Substitutions in a minibinder against a DUF2132 domain-containing protein

The binder covers a mostly helical surface of its target, a DUF2132 domain-containing protein. The patch presents a tryptophan and a phenylalanine, bordered by asparagines and several charged side chains.

Target sequence: MTVHASKDPLHGVTLEMQVNSLVAQYGWPELSKRININCFKNDPSVKSSLKFLRRTPWARAEVEALYLASLSESQPDSAPPASDDPWANWREDKT

Starting minibinder, 90 residues: SLSLQEKLDVIEHYRYNVQNKHDYKRSLRELKRRLKSGGLSRRERRRVRAKYRRYKRIHRAIKQAVREVAAEHPELAALVEEEDRRRRNN

Predicted structure:
Amino acid sequence: MTVHASKDPLHGVTLEMQVNSLVAQYGWPELSKRININCFKNDPSVKSSLKFLRRTPWARAEVEALYLASLSESQPDSAPPASDDPWANWREDKT
Amino acid sequence: SLSLQEKLDVIEHYRYNVQNKHDYKRSLRELKRRLKSGGLSRRERRRVRAKYRRYKRIHRAIKQAVREVAAEHPELAALVEEEDRRRRNN
């Protein structure tokens, strides 16, 4: 079995907890820019977001990835810009 | 067969996926343009290429999700796709 505790920072973290954390950290407008999911723009709420995310594997993967980035700095392969998580790196380049 | 609420849930879910599909496609076109422009450093290019690959994977997953709903509920999908086509042409 893999070293779950050291490689799975999502251990014990529900999807609801991930969304609550991201909303608290970014707010709905900024979150919708980082993960372009329409439920984050249209009638944004944790409840409506969970309804969509629970049915949508690709969207859950995006939320999980951003949540992980928000918790721990990407160490070796992509030292993310301090002002941005890995998802925001592309936006830096465009400016 | 599906209840009214279930049909509405499918329509809403499908509409979001179609919208997201187009948004990621637009982002992919922009990333591709940046890779072709030649103004990126080696590190920047690697980063943009990695993001392009990730977005391409996501876009494929969205297309598959759209395709699955269209196969299962073709009449609901057709309704949403016509709505989307009109909206995209605006």

All structures here, and all gains and losses in binding, are computed predictions that no measurement has checked.

At the start, binder helix 1 supplies most of the interface. Its Asp9 and Glu12 form salt bridges with target Lys51, its His13 and Tyr16 lie against target Phe52, and its Asn17 hydrogen-bonds to target Trp58. Binder Asn20 and Tyr24 also touch that tryptophan, as do Ile58 and Ile62 from helix 2. This design is the first running best.

1. D23V likely makes the binder much looser than the running best. Binder Asp23, on helix 1, only grazes target Asn36, Asn38 and Lys41, yet with valine there the binder has no dependable placement. A branched hydrocarbon may be a poor match for this polar rim. The substitution is dropped.

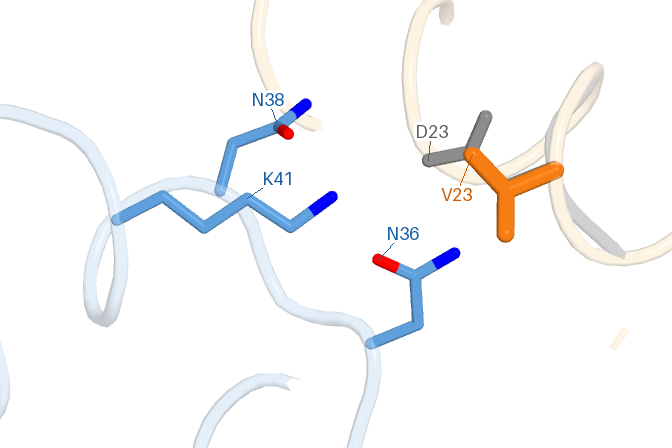
D23V is laid onto the earlier pose, with the old side chain gray, the new one orange, and target Asn36, Asn38 and Lys41 blue. The close-ups each come from a single predicted structure, whose polar contacts are dashed; only those that persist from model to model count as bonds in the text.

2. Swapping in D23N is predicted to leave a weaker binder, again with an uncertain pose. Asparagine keeps the size and polarity of aspartate and costs less than valine, but it has no charge. This suggests that the negative charge itself helps, perhaps by attracting target Lys41. Binder Asp23 stays.

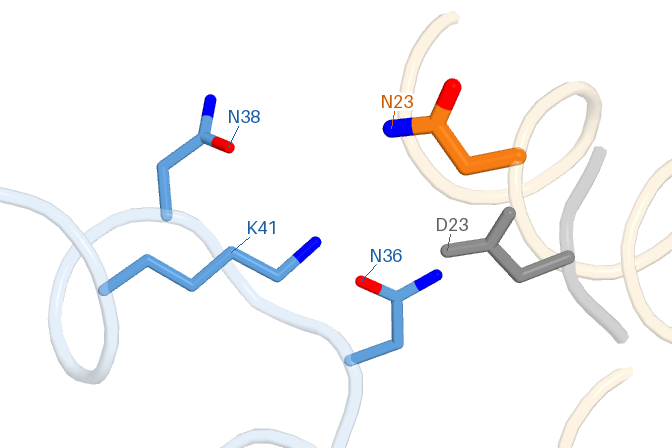
D23N is shown beside target Asn36, Asn38 and Lys41.

3. With Y24F and A65H together, the modelled grip on the target is tighter than before. Binder Ala65, on helix 2, has no lasting contact, whereas His65 hydrogen-bonds to the backbone of target Arg55 and rests against Thr56, Pro57 and Trp58. Binder Tyr24 leans on target Trp58, while Phe24 only brushes it and Asn36. The binder shifts, losing its Glu12 salt bridge to target Lys51 and its His13 hydrogen bond to target Thr56. The added contacts may outweigh these losses, but neither substitution can be credited separately. This design becomes the running best.

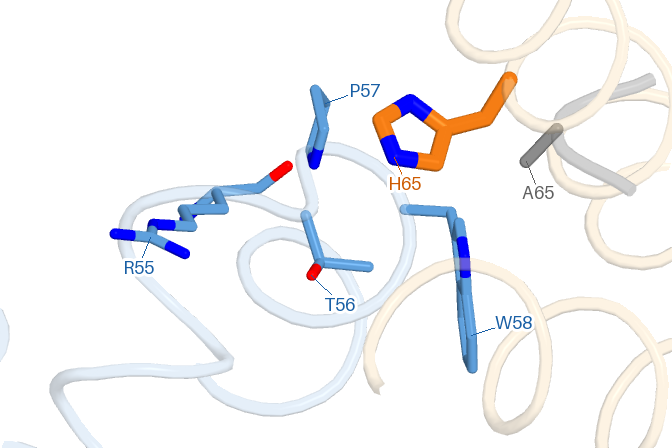
A65H is shown with target Arg55, Thr56, Pro57 and Trp58.

4. There is reason to expect that I58P makes binding weaker. Binder Ile58 touches target Trp58 and Glu62, and proline keeps only Glu62. Binder Arg54 also loses its salt bridge to that glutamate, although binder Phe24 settles against the tryptophan. Lost hydrophobic contact is a plausible cause, and proline may also distort helix 2. Ile58 is retained.

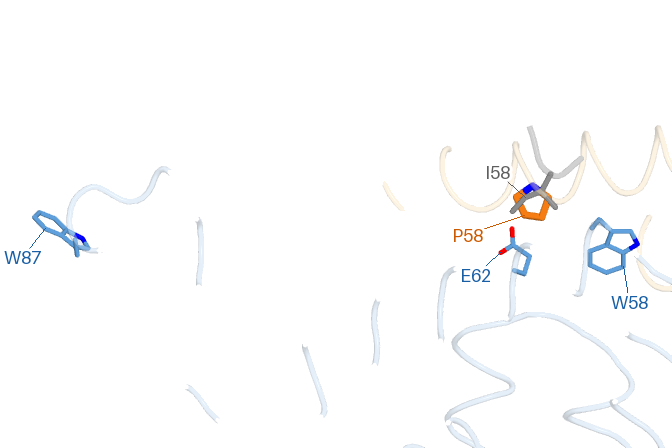
I58P is shown with target Trp58, Glu62 and Trp87.

5. K51E likely makes the binder neither tighter nor looser than the running best. The binder's own Lys51, on helix 2, forms a salt bridge with target Glu92. Glutamate finds no steady partner and the pose shifts, so the bridge appears to contribute little. The substitution is not carried forward.

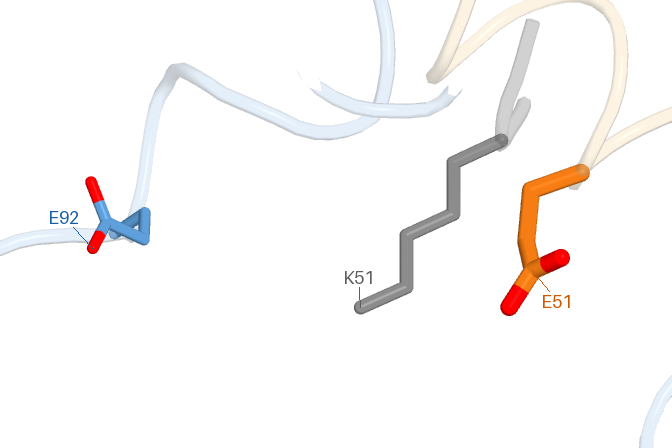
Binder K51E is shown with target Glu92.

6. Swapping in K51R should leave an about equally good binder. Arginine preserves the positive charge but holds no consistent contact with target Glu92 or any other target residue. Either sign of charge seems acceptable here, and the running best stands.

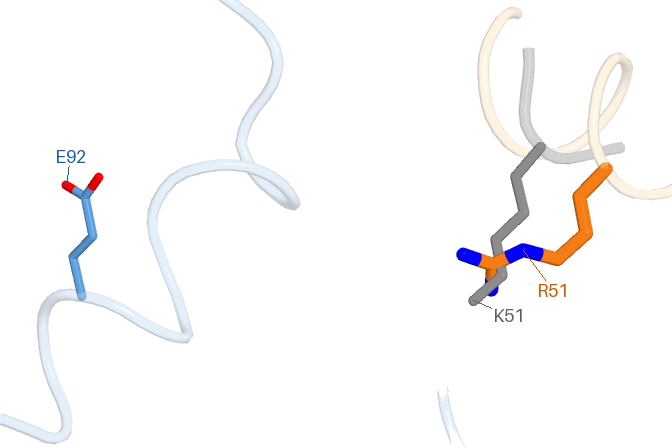
Binder K51R is shown with target Glu92.

7. The K51N variant's predicted grip is no tighter or looser than before. Asparagine gives up the bridge to target Glu92 and just reaches target Pro86. The binder moves, and its Tyr16 gains a hydrogen bond to the backbone of target Asn38. Since acidic, basic and neutral replacements fare alike, binder position 51 looks peripheral, and it keeps its lysine.

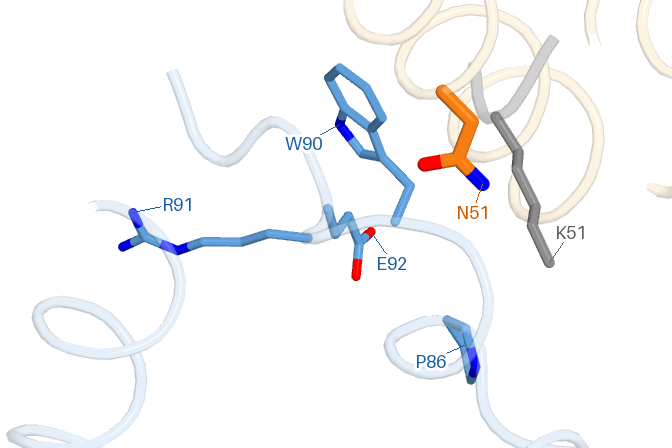
Binder K51N is shown with target Pro86, Trp90, Arg91 and Glu92.

8. Q19L is expected to make binding much weaker. In the running best, binder Gln19 on helix 1 only skims target Asn38, and the leucine variant cannot be placed reliably. Leucine offers no polar group to that asparagine, but so faint a contact does not explain so large a loss. Gln19 stays.

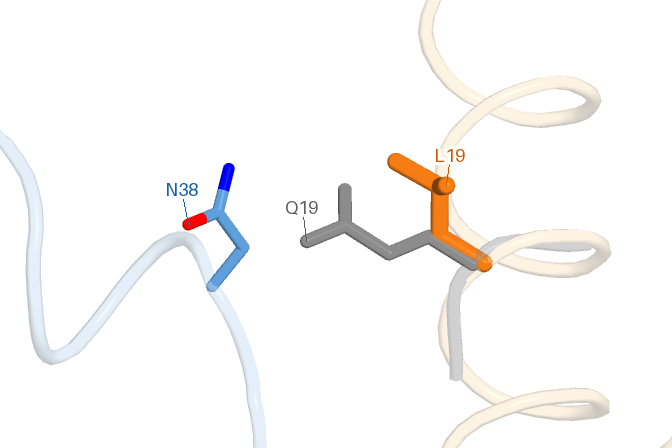
Q19L is overlaid on the earlier pose beside target Asn38.

9. Q19T likely makes the binder far looser than the running best. The light contact with target Asn38 again gives way to an uncertain pose. Threonine has a hydroxyl, so polarity alone seems insufficient, and its short, branched side chain may lack the necessary reach. The design is set aside.

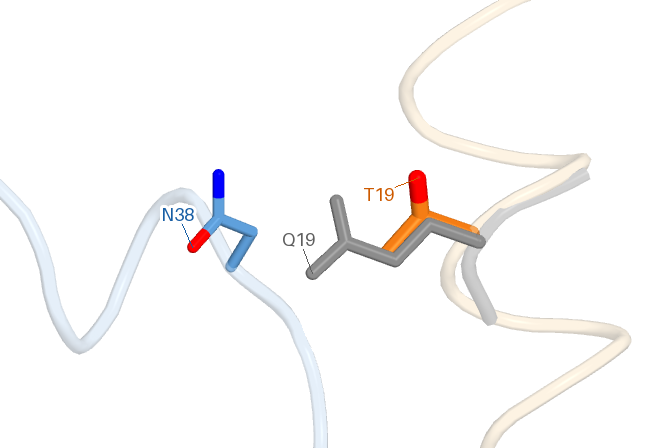
Q19T is overlaid on the earlier pose beside target Asn38.

10. Swapping in Q19R and I58F is predicted to leave a much weaker binder. The original glutamine grazes target Asn38, and the isoleucine sits against target Trp58 and Glu62. Both replacements are larger and could crowd the interface, but there is no trustworthy pose to inspect and their effects cannot be separated. Neither is kept.

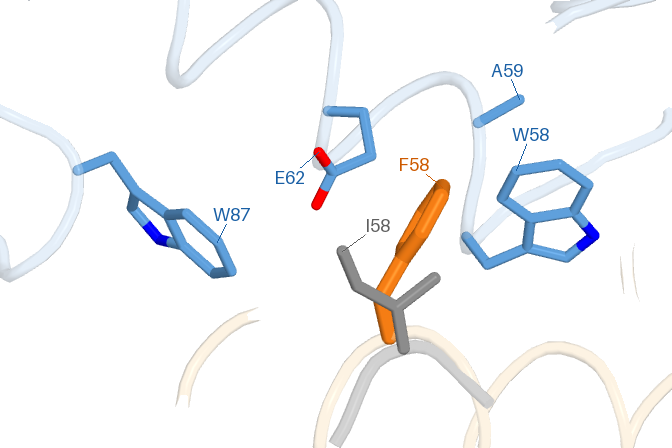
I58F is overlaid on the earlier pose with target Trp58, Ala59, Glu62 and Trp87.

11. The R54V variant's computed grip is far looser than before. Binder Arg54, on helix 2, pairs with target Glu62 and lies against target Trp87 and Trp90, while the variant has no well-defined pose. Valine lacks both the charge for a salt bridge and the long, flat-ended shape that suits aromatic rings, which probably accounts for the loss. Arg54 remains.

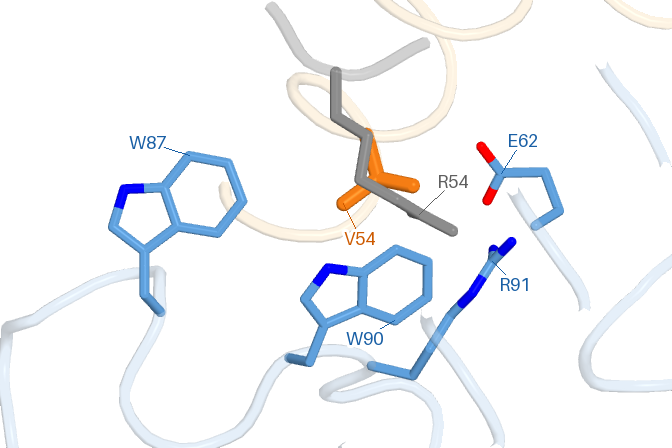
R54V is shown with target Glu62, Trp87, Trp90 and Arg91.

12. There is reason to expect that Y16M makes binding stronger. In the running best, binder Tyr16 on helix 1 contacts target Phe52. Methionine keeps that contact and also reaches target Cys39 as the pose adjusts. Its flexible, nonpolar chain may follow this surface more closely than a rigid ring does. The design becomes the running best, carrying Y16M with Y24F and A65H.

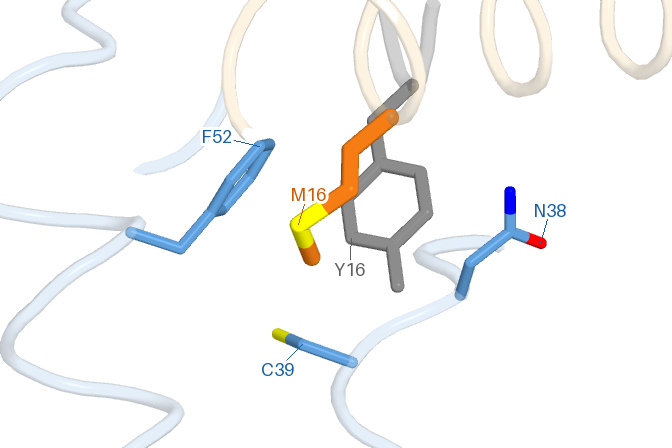
Y16M is shown with target Asn38, Cys39 and Phe52.

13. I58N likely makes the binder much looser than the running best. Asparagine stays against target Glu62 and adds a hydrogen bond to it, but loses the isoleucine's contact with target Trp58. Proline loses the same contact, which suggests that covering the tryptophan matters more than bonding to the glutamate. Binder Ile58 stays.

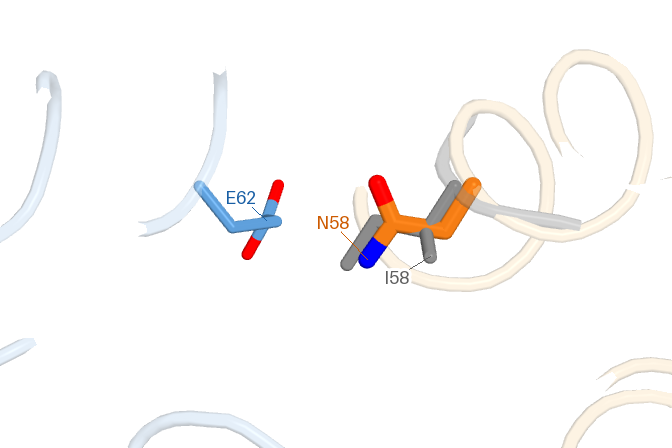
I58N is shown with target Glu62, with the old binder laid onto the new pose.

14. Swapping in H65R should leave a far weaker binder. Binder His65 hydrogen-bonds to the backbone of target Arg55 and touches Trp58, whereas the arginine variant yields no convincing placement. A compact ring may fit where a long, positive chain near target Arg55 does not. His65 is retained.

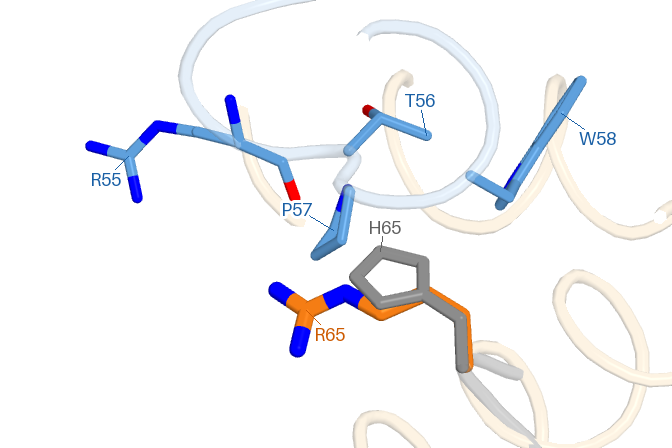
H65R is overlaid on the earlier pose with target Arg55, Thr56, Pro57 and Trp58.

15. With D9E and H13Q, both on helix 1, the predicted grip is looser than before. Binder Asp9 pairs with target Lys51, but the longer Glu9 pairs with target Arg55 instead. Binder Gln13 keeps the histidine's contact with Arg55 and adds target Phe52. These contacts do not clearly explain the loss or assign it to either substitution. Both are dropped.

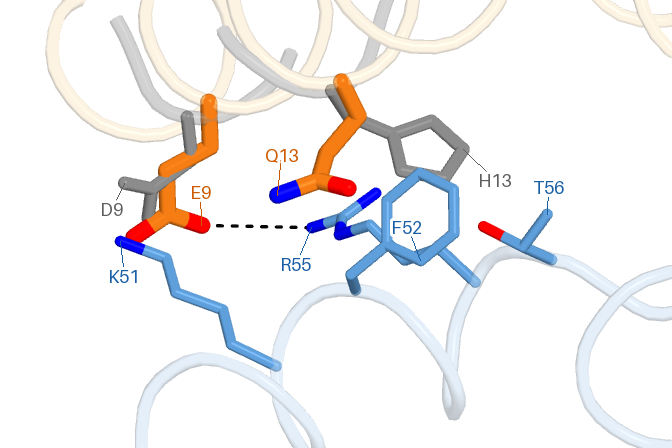
D9E and H13Q are shown with target Lys51, Phe52, Arg55 and Thr56.

16. F24L together with R54Y is expected to weaken binding. Binder Phe24 rests on target Asn36 and Trp58 in the running best, while leucine merely brushes Asn36. Binder Tyr54 trades the arginine's salt bridge with target Glu62 for glancing contact with Glu62 and Trp87. Either loss could be responsible, though the missing bridge echoes R54V. The running best is unchanged.

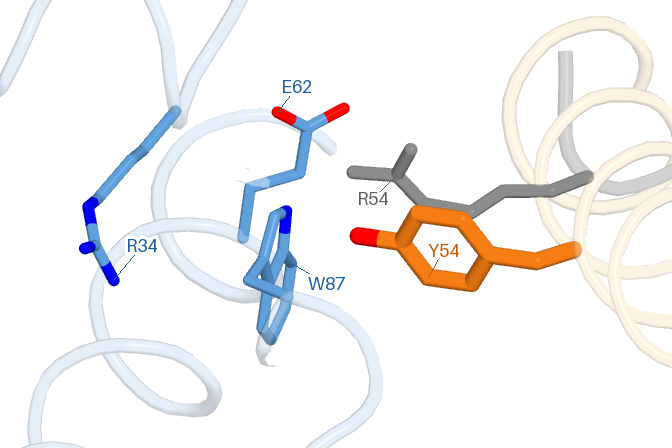
R54Y is shown with target Arg34, Glu62 and Trp87.

17. Q19Y likely makes the binder neither tighter nor looser than the running best. Binder Gln19 now sits against target Asn38, and tyrosine does the same, while binder Asp23 gains a hydrogen bond to target Asn36. Length with an uncharged polar tip may be what glutamine and tyrosine share. However, the other substitutions here predate Y16M, so the comparison is imperfect. Gln19 stays.

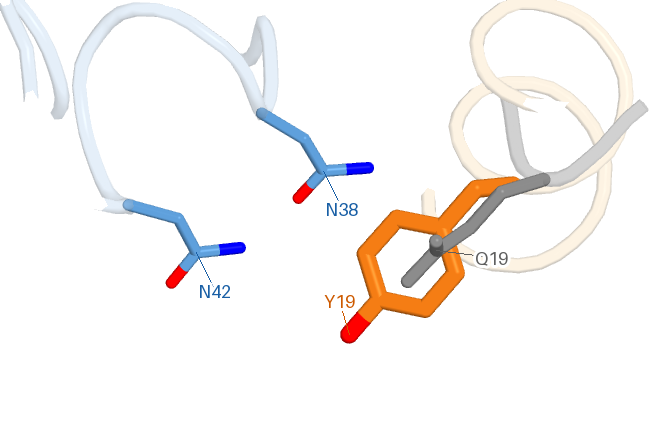
Q19Y is shown with target Asn38 and Asn42.

18. Swapping in N17T and I62Y is predicted to leave a much weaker binder. Both original residues engage target Trp58, binder Asn17 through a hydrogen bond and binder Ile62 through nonpolar contact. The variant's position on the target is unresolved. Threonine may be too short for the bond, or tyrosine too bulky for the space, and neither is carried forward.

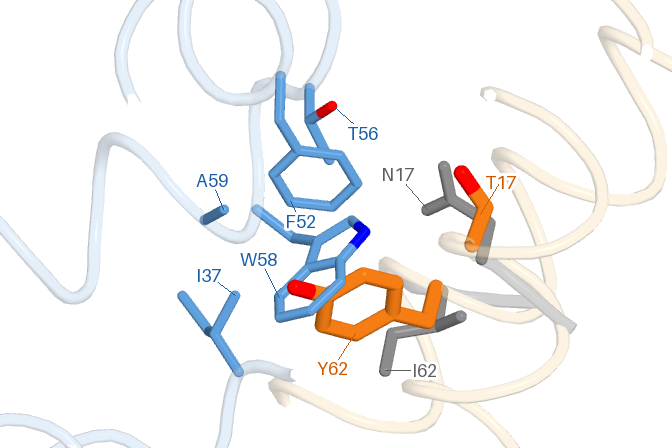
N17T and I62Y are overlaid on the earlier pose with target Ile37, Phe52, Thr56, Trp58 and Ala59.

19. The N20D variant's modelled grip is far tighter than before. In the running best, binder Asn20 on helix 1 lies against target Trp58. Aspartate keeps that contact, nestles against target Ile37 and Asn38, and hydrogen-bonds to both the backbone and the side chain of Asn38. Binder Phe24 also gains contact with target Ile37. A carboxylate accepts hydrogen bonds more strongly than an amide of similar size, which probably anchors this stretch of the target. The substitution is kept.

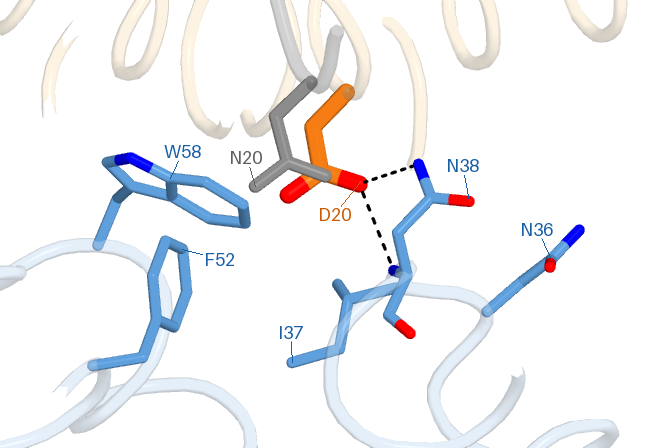
N20D is shown with target Asn36, Ile37, Asn38, Phe52 and Trp58.

Design 19, carrying Y16M, N20D, Y24F and A65H, ranks best overall. It is predicted to bind far better than the start, and its interface is modelled with confidence.

Final sequence: SLSLQEKLDVIEHYRMNVQDKHDFKRSLRELKRRLKSGGLSRRERRRVRAKYRRYKRIHRAIKQHVREVAAEHPELAALVEEEDRRRRNN

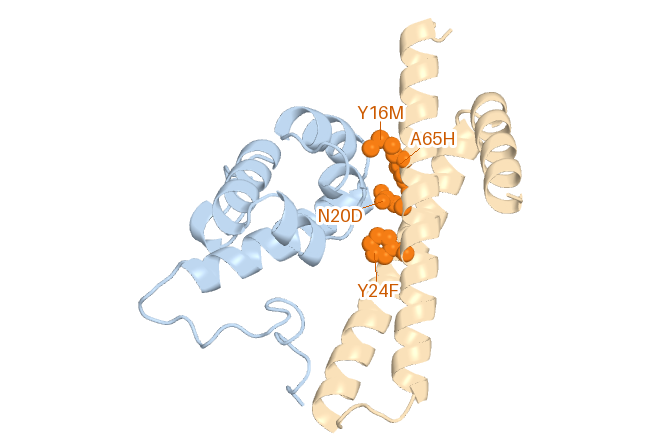
The whole final complex is shown with the target pale blue, the binder pale orange, and the side chains that differ from the start as orange spheres.

The predictions favor a binder that surrounds target Trp58. Binder Ile58, Ala61 and Ile62 provide nonpolar cover, Asn17 supplies a hydrogen bond, and His65 touches the ring while bonding to the backbone of target Arg55. Nearby, target Cys39 and Phe52 are better served by a flexible methionine than by tyrosine at binder position 16.

Around this core, the predictions favor short acidic side chains at binder positions 20 and 23, facing target Asn38, and arginine at binder position 54, which joins binder Arg57 in pairing with target Glu62. They also support keeping binder Asp9, His13 and Phe24, although that evidence comes from paired substitutions. Binder position 19 accepts glutamine or tyrosine, and binder position 51 tolerates every replacement tried.

On the binder, the predictions argue against removing the charge at 23 or 54, placing proline or asparagine at 58, using arginine at 65, or putting leucine or threonine at 19. They also caution against treating a lightly touching residue as free to change, since positions 19 and 23 are sensitive even where they hardly meet the target.